# Mutating a minibinder against a peptidase A2 domain-containing protein

The target was a peptidase A2 domain-containing protein from Leptolyngbyaceae.

Target sequence: MSSKSIYRLQRYGTLFILRAVVMGETEDSRVLRLLVDTGSSFTVLSATILREIGCQADLSTRKISIMAAGGMIQAPTLQVPSFHCLGQQVENFRAIALDLPFNPLVNGLLGVDFLDRCGAVIDIKKSEIRVQPE

Starting binder: PPSEEEIQDLIDFLVEYARLKQRYIGKRRRMTDEEIRALLRKEVRVFFPGLSPAEVEDLVDKVMARLQ

The two are predicted to dock like this:
């Protein structure tokens, strides 16, 4: 359990980026660089990285329609065994598995689904995010 | 090149990452120091791909010292 409530965001121009960890079923894990995105209802994680930790779509995988820059697309959702971000560890975390083609610095989007869970307050001037401790 | 603040932020995060990973695995086995170093090298190279091998090892050493 983390008692930390304030996390520094990495600022790249107008983009705010933070790090998160995904854990697979075995000992596989990766660090993700996520764009903090209040315009996204759902958290999106790199499909390529999820595959590296053993999380990949198949024919039975649930898909949802999402609005992307070029219009509506179908994207799979996957459960990740463990997701750690902003001092919270969420088991069996469900996220959209999609590769973002525009930015090599970013492996996904941290969406409102997660930000709301942790009671996030974003301080743009200080480049910080305040969360409620677990 | 990464700023000193960016380097320190990554070091702080990697300390927490190593601890989280050990907790996640810890019921089954304990990671060796070499396994932890390999985990850290992978992430340092991903986040700061322009660093020389010596610079990567210096960062890994700083993280390892914090884990002691």
């Amino acid at each position: 359990m983390s008692s930390k409530s304030i996390y520094r965001l990495q600022r790249y121009g107008t983009l705010f980026i933070l790090r998160a960890v995904v854990m697979g079923e075995t000992e596989d894990s990766r660090v993700l660089r996520l764009l903090v995105d209040t315009g996204s209802s759902f958290t999106v994680l790199s499909a390529t990285i999820l595959r590296e930790i053993g999380c990949q779509a198949d024919l039975s995988t649930r898909k949802i329609s999402i609005m992307a820059a070029g219009g509506m697309i179908q994207a799979p959702t996957l459960q990740v065994p463990s997701f750690h971000c902003l001092g919270q560890q969420v088991e069996n975390f469900r996220a959209i598995a999609l590769d973002l083609p525009f930015n090599p610095l970013v492996n996904g989007l941290l969406g409102v689904d997660f930000l709301d869970r942790c009671g996030a307050v974003i301080d743009i001037k200080k480049s910080e995010i305040r969360v409620q401790p677990e | 090149p990464p700023s000193e603040e960016e380097i320190q932020d990554l070091i702080d995060f990697l300390v927490e990452y190593a601890r989280l990973k050990q907790r996640y695995i810890g019921k089954r086995r304990r990671m060796t120091d070499e396994e932890i170093r390999a985990l850290l090298r992978k992430e340092v190279r991903v986040f700061f791909p322009g660093l020389s091998p010596a610079e990567v090892e210096d960062l890994v050493d700083k993280v390892m010292a914090r884990l002691q």

All structures and binding effects described here were computed, not measured.

## Y17W + Y24F

The first candidate changed two tyrosines on binder helix 1. Tyr17 lay against target Val21 and Val31 and hydrogen-bonded to Ser29, while Tyr24 covered target Met23 and Ser82 and bonded to the Gly24 backbone.

The variant's predicted grip on the target loosened sharply, and no reliable pose emerged. Both mutations removed a hydroxyl, so lost hydrogen bonds were a plausible cause, though neither could be blamed individually.

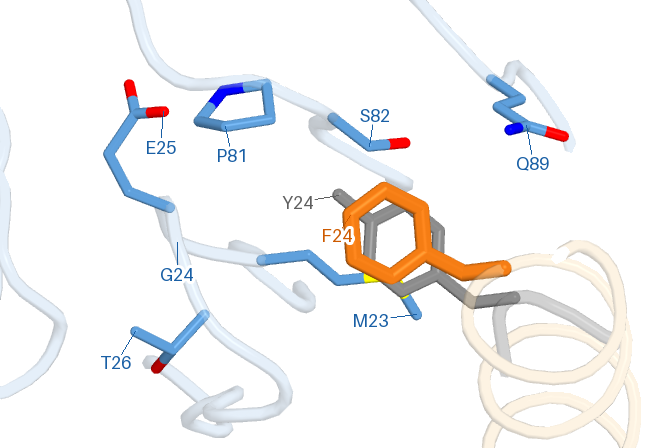
Y24F near target Met23, Gly24 and Ser82, with the old side chain gray, the new one orange and target residues blue. Dashes in these pictures mark polar contacts in a single prediction; the discussion ignores those that don't recur across predictions.

## Y24L + E43Y

Leucine replaced the Tyr24 ring over target Met23, and tyrosine replaced Glu43 on helix 2. That glutamate formed a salt bridge with target Arg30 and both touched Val31 and hydrogen-bonded to its backbone.

Once these mutations were in the sequence, computed affinity was far lower. The binder could not be placed with confidence, perhaps because it had given up an aromatic ring and a charge pair at once.

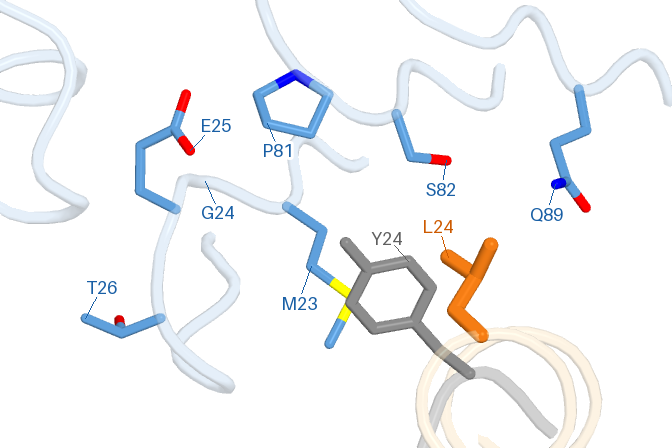
Y24L beside target Met23, Gly24, Pro81 and Ser82.

## E6R + E43R

Two binder glutamates became arginines: Glu6 on helix 1, which had no steady partner, and Glu43, which paired with target Arg30.

Under these mutations, the modelled interface became much weaker, and the binding orientation was uncertain. Repulsion between the new Arg43 and target Arg30 seemed likely, although E6R may have contributed.

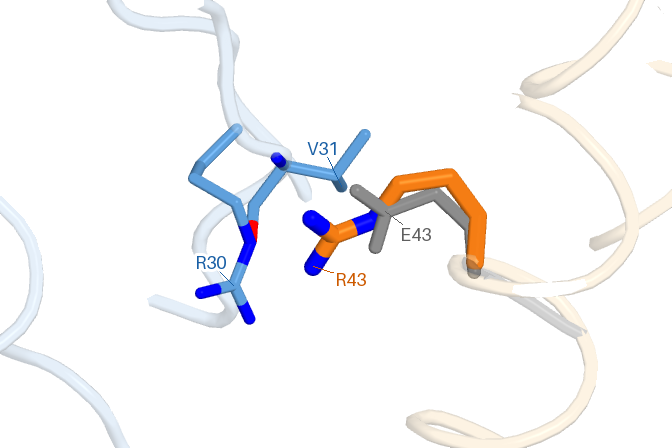
E43R near target Arg30 and Val31, with the variant laid onto the baseline pose.

## E43W

This candidate changed Glu43 alone, setting tryptophan where the carboxylate had met target Arg30 and the Val31 backbone.

Its predicted grip loosened greatly. Trp43 still rested against both residues, but the salt bridge and hydrogen bond were gone. Binder Lys42 also lost its packing against target Arg30, while binder Asp9 gained some against target Arg8. Bulk apparently could not replace the glutamate's polar interactions.

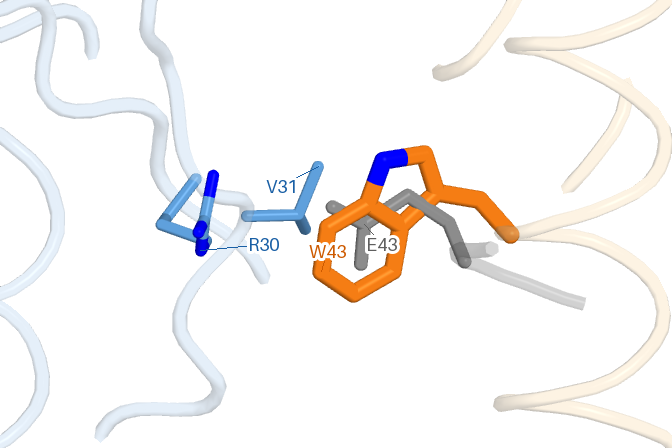
E43W with target Arg30 and Val31.

## F13N

Phe13, on helix 1, lay across the target's strand residues Arg19, Val21 and Val31. Here it became a small, polar asparagine.

With F13N in the sequence, expected affinity was lower. The binder adopted a different pose, in which Asn13 touched target Gln10. This suggested that the ring had held the helix in register by covering the two valines.

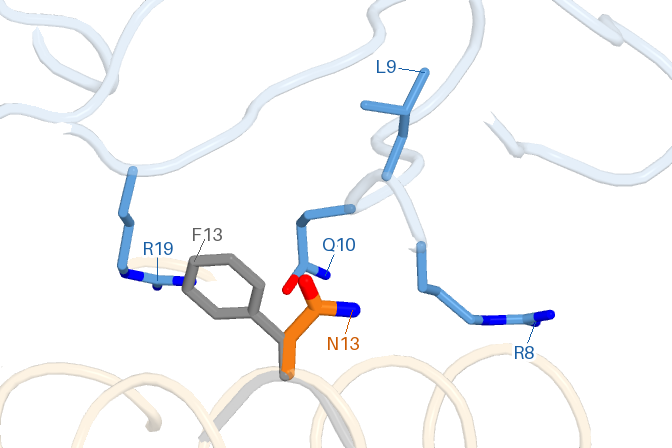
F13N near target Arg8, Gln10 and Arg19, with the old binder laid onto the new pose.

## K21Y + R23H

Both mutations fell on helix 1. Lys21 ran along target Glu27 and Ser29, hydrogen-bonding to Ser29 and the Glu27 backbone, whereas Arg23 made no lasting contact.

Under this pair, the predicted interface became far weaker. Tyr21 kept the packing and the backbone bond and even reached target Met23, but it lost the Ser29 bond, and binder Tyr24 lost its bond to target Gly24. Those losses, or less positive charge near target Glu27, may have outweighed the added packing.

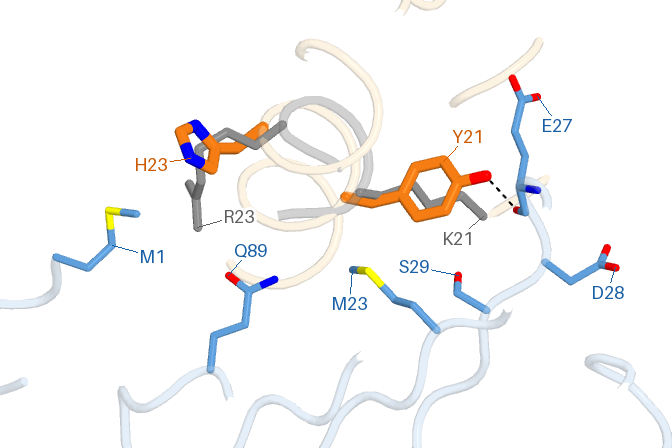
K21Y + R23H with target Met23, Glu27, Asp28 and Ser29.

## Y17E + F47Q

Glutamate replaced Tyr17 over target Val21 and Val31. Glutamine replaced Phe47, which leaned from helix 2 onto target Arg19, Val31 and Arg33.

The variant's computed grip loosened severely, leaving no dependable pose. Burying a carboxylate against two valines would be costly, but this candidate alone could not separate the two mutations.

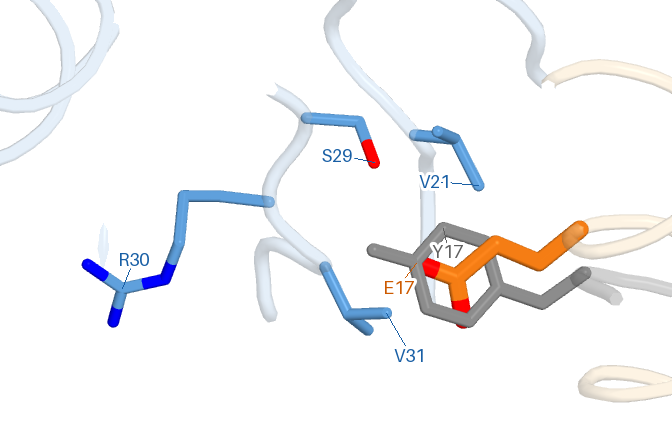
Y17E with target Val21, Ser29 and Val31.

## E6D + F13M

Glu6, without a regular target contact, was shortened to aspartate, and methionine took the place of Phe13 against target Arg19, Val21 and Val31.

Once both were in, predicted affinity was much lower, and the complex had no well-defined arrangement. A flexible methionine may have been a poor substitute for a flat, rigid ring despite being hydrophobic, though an effect of E6D could not be excluded.

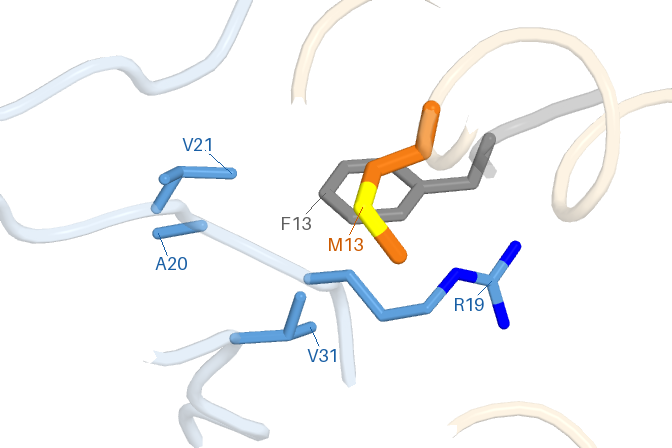
F13M with target Arg19, Ala20, Val21 and Val31.

## L10K + K21W

On helix 1, Leu10, which rested on target Arg19, became lysine. Lys21, the hydrogen-bond partner of target Glu27 and Ser29, became tryptophan.

Under these mutations, the modelled interface weakened drastically. There was no trustworthy pose to inspect, but either change offered a possible cause: a positive charge beside target Arg19, or a bulky indole in a polar site.

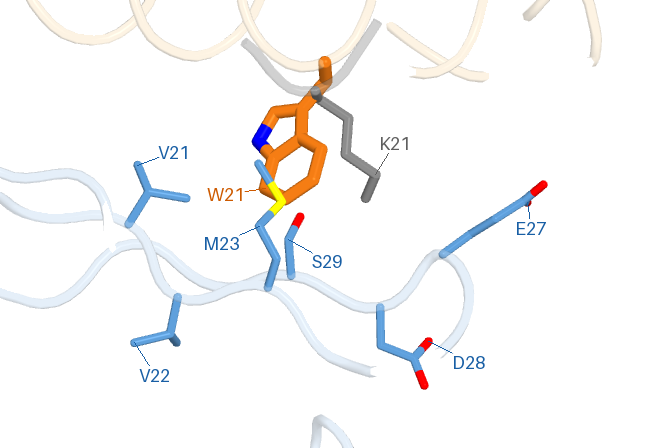
K21W near target Met23, Glu27 and Ser29, with the variant laid onto the baseline pose.

## F13K

Lysine alone replaced Phe13, the ring spanning target Arg19, Val21 and Val31.

The predicted grip of this variant loosened markedly, and its position on the target was unresolved. A positive charge probably suited neither the valines nor the arginine, and lysine, like asparagine and methionine, lacked the aromatic face.

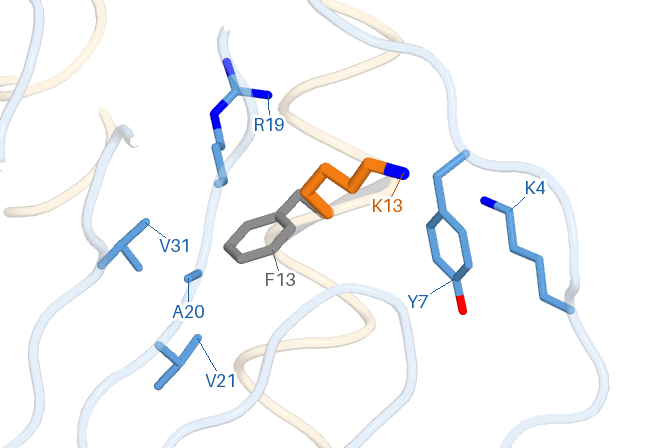
F13K near target Arg19, Val21 and Val31, with the variant laid onto the baseline pose.

## D9K

Asp9, on helix 1, formed a salt bridge with target Arg8. This mutation reversed its charge.

With D9K in the sequence, computed affinity was far lower. Lys9 remained close to target Arg8, so the simplest reading was that an attraction had become a repulsion.

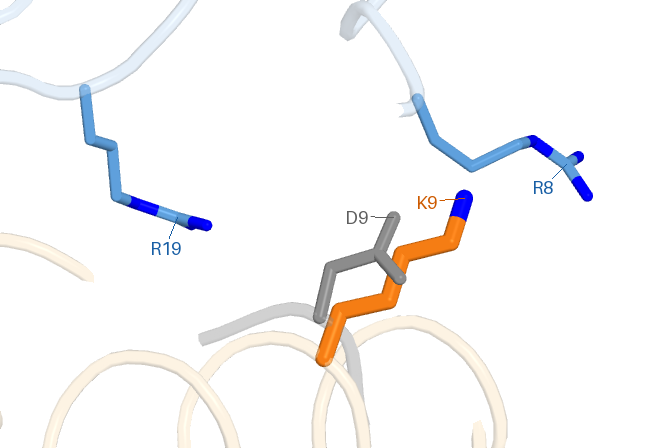
D9K with target Arg8 and Arg19.

## E5L

One helical turn earlier, binder Glu5 also formed a salt bridge with target Arg8. It was changed to leucine.

Under E5L, the predicted interface became neither appreciably stronger nor weaker, and the starting design remained the baseline. Leu5 only grazed the arginine. This salt bridge appeared dispensable, perhaps because binder Asp9 still supplied a countercharge.

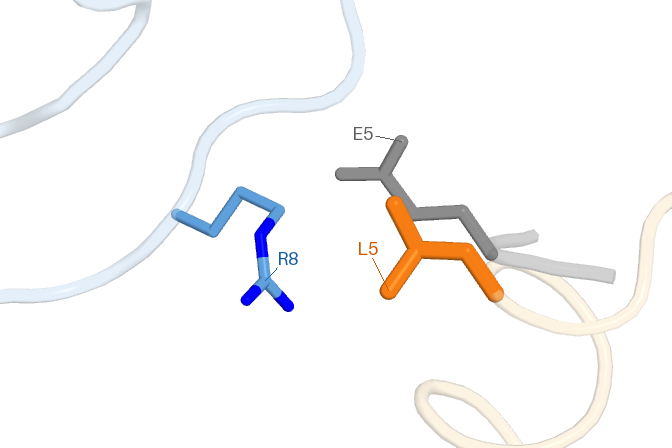
E5L with target Arg8.

## F47Q

Glutamine now replaced Phe47 on its own, at the helix 2 site facing target Arg19, Val31 and Arg33.

The variant's modelled grip tightened, and it became the baseline. Gln47 lay against target Arg19 and hydrogen-bonded to it, and binder Asp9 gained packing against target Arg8. Meanwhile, binder Lys42 lost its packing with target Arg30, and binder Glu43 its bond to the target Val31 backbone.

An amide that accepts hydrogen bonds probably suited this arginine-flanked spot better than a phenyl ring. In hindsight, Y17E was the likelier culprit in Y17E + F47Q.

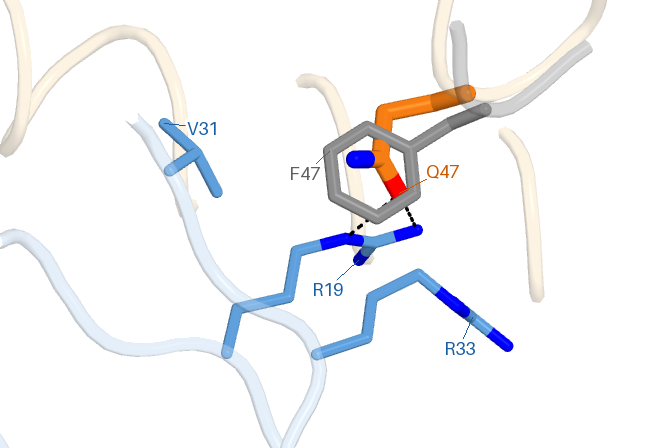
F47Q with target Arg19, Val31 and Arg33.

## E5Q + Y24W

With F47Q carried forward, glutamine replaced Glu5, which touched and charge-paired with target Arg8. Tryptophan replaced Tyr24, which in this baseline covered target Met23 and bonded to the Gly24 backbone.

Once both were in the sequence, predicted affinity was higher, and this candidate became the baseline. Trp24 kept those interactions and extended onto target Pro81 and Ser82. Gln5 stayed against target Arg8 without a salt bridge, and binder Asp9 lost its extra packing there. The indole, broader yet still a hydrogen-bond donor, offered a plausible explanation, but neither mutation was tested alone.

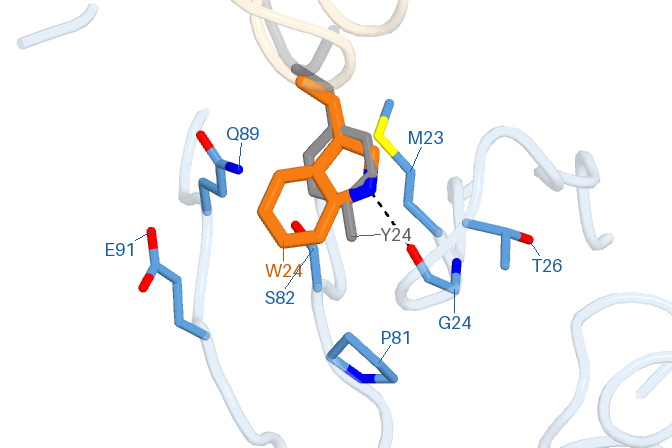
Y24W with target Met23, Gly24, Pro81 and Ser82.

## L10V + R29M

On the baseline carrying E5Q + Y24W + F47Q, valine replaced Leu10 against target Arg19. Methionine replaced Arg29, a binder loop residue salt-bridged to target Glu27.

Under this pair, the computed interface became much weaker. Val10 scarcely reached the arginine, and Met29 touched the glutamate without balancing its charge. Binder Phe13 and Gln47 also lost contact with target Ala20 and Arg33, respectively. Shorter reach and the missing charge could both have mattered.

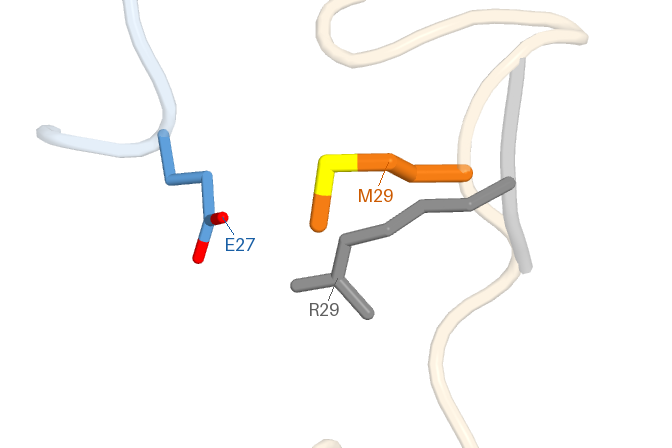
R29M with target Glu27.

## K62R

Lys62, on helix 3, had no persistent contact with the target. It became arginine.

The variant's predicted grip neither tightened nor loosened noticeably, and the baseline stood. Arg62 found no steady partner either, consistent with a conservative change outside the interface.

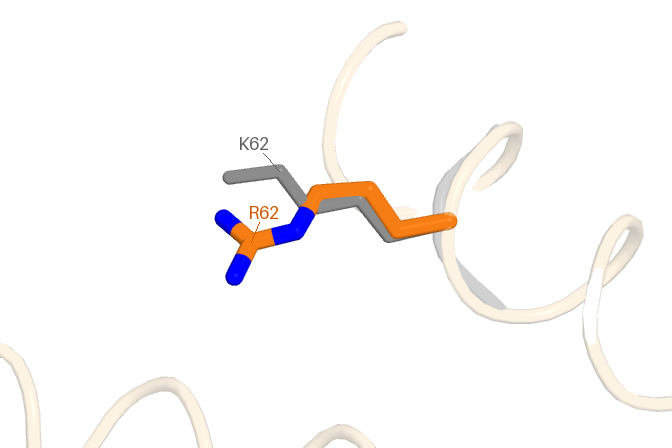
K62R, with no target residue close enough to be drawn.

## F48W

Phe48, in a binder loop, only brushed target Arg19. It was enlarged to tryptophan.

With F48W in the sequence, expected affinity was essentially unchanged, and the mutation was not kept. Trp48 made no stable target contact, and binder Gln47 lost its packing against target Arg19. Position 48 seemed too peripheral for a larger ring to help.

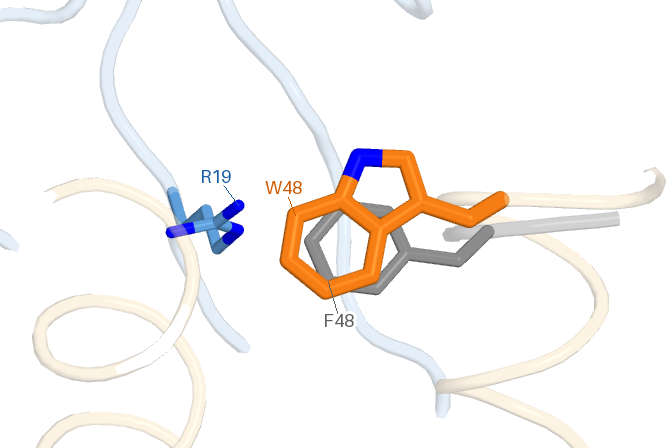
F48W with target Arg19.

## R29P

Proline replaced Arg29, the binder loop's salt-bridge partner for target Glu27.

Under R29P, the modelled interface became weaker, so the baseline was retained. Pro29 did not engage the target, and binder Gln47 lost contact with target Arg33. The missing charge pair, shared with the Met29 candidate, was a likely cause, although proline may also have constrained the loop.

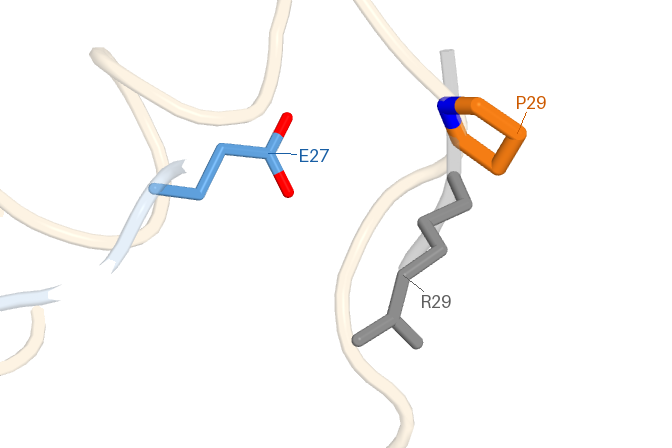
R29P with target Glu27.

## The resulting design: E5Q + Y24W + F47Q

The best design carried these three mutations. It was predicted to bind far better than the starting binder, and its interface was modelled with confidence.

Final binder: PPSEQEIQDLIDFLVEYARLKQRWIGKRRRMTDEEIRALLRKEVRVQFPGLSPAEVEDLVDKVMARLQ

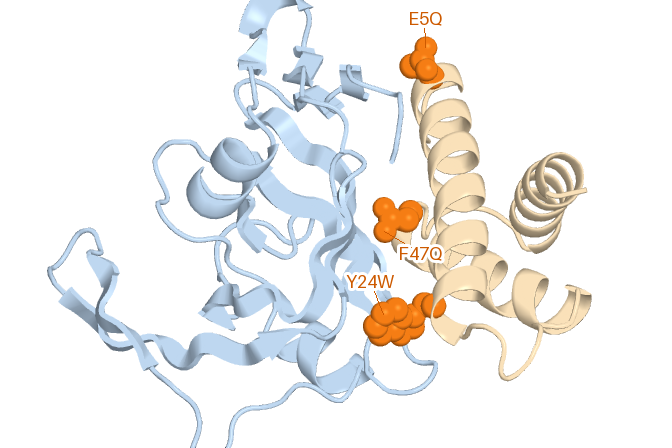
The whole final complex, with the target pale blue, the binder pale orange and the E5Q, Y24W and F47Q side chains as orange spheres.

## What this target wants from a binder

The predictions favored an aromatic center on helix 1, with binder Phe13 and Tyr17 covering target Val21 and Val31. Every replacement of Phe13 fared worse, while the case for Tyr17 rested on paired mutations. At binder position 24, the preferred side chain appeared to be a large ring that could cover target Met23 and hydrogen-bond to the Gly24 backbone, as tryptophan did. Leu10 against target Arg19 and Lys21 against target Glu27 and Ser29 also looked worth keeping, again on paired evidence.

Around that center, the predictions favored polar complements to the target's charges: binder Asp9 for target Arg8, binder Arg29 for target Glu27, and glutamine over phenylalanine at binder position 47, beside target Arg19 and Arg33. Binder position 43 did best as glutamate near target Arg30 and Val31, although the final model showed its backbone hydrogen bond without the salt bridge. Binder positions 5, 48 and 62 tolerated the changes tried.

The predictions argued against placing positive charges beside the target's arginines, removing the central aromatic rings, or trading hydrogen bonds and charge pairs for bulk alone.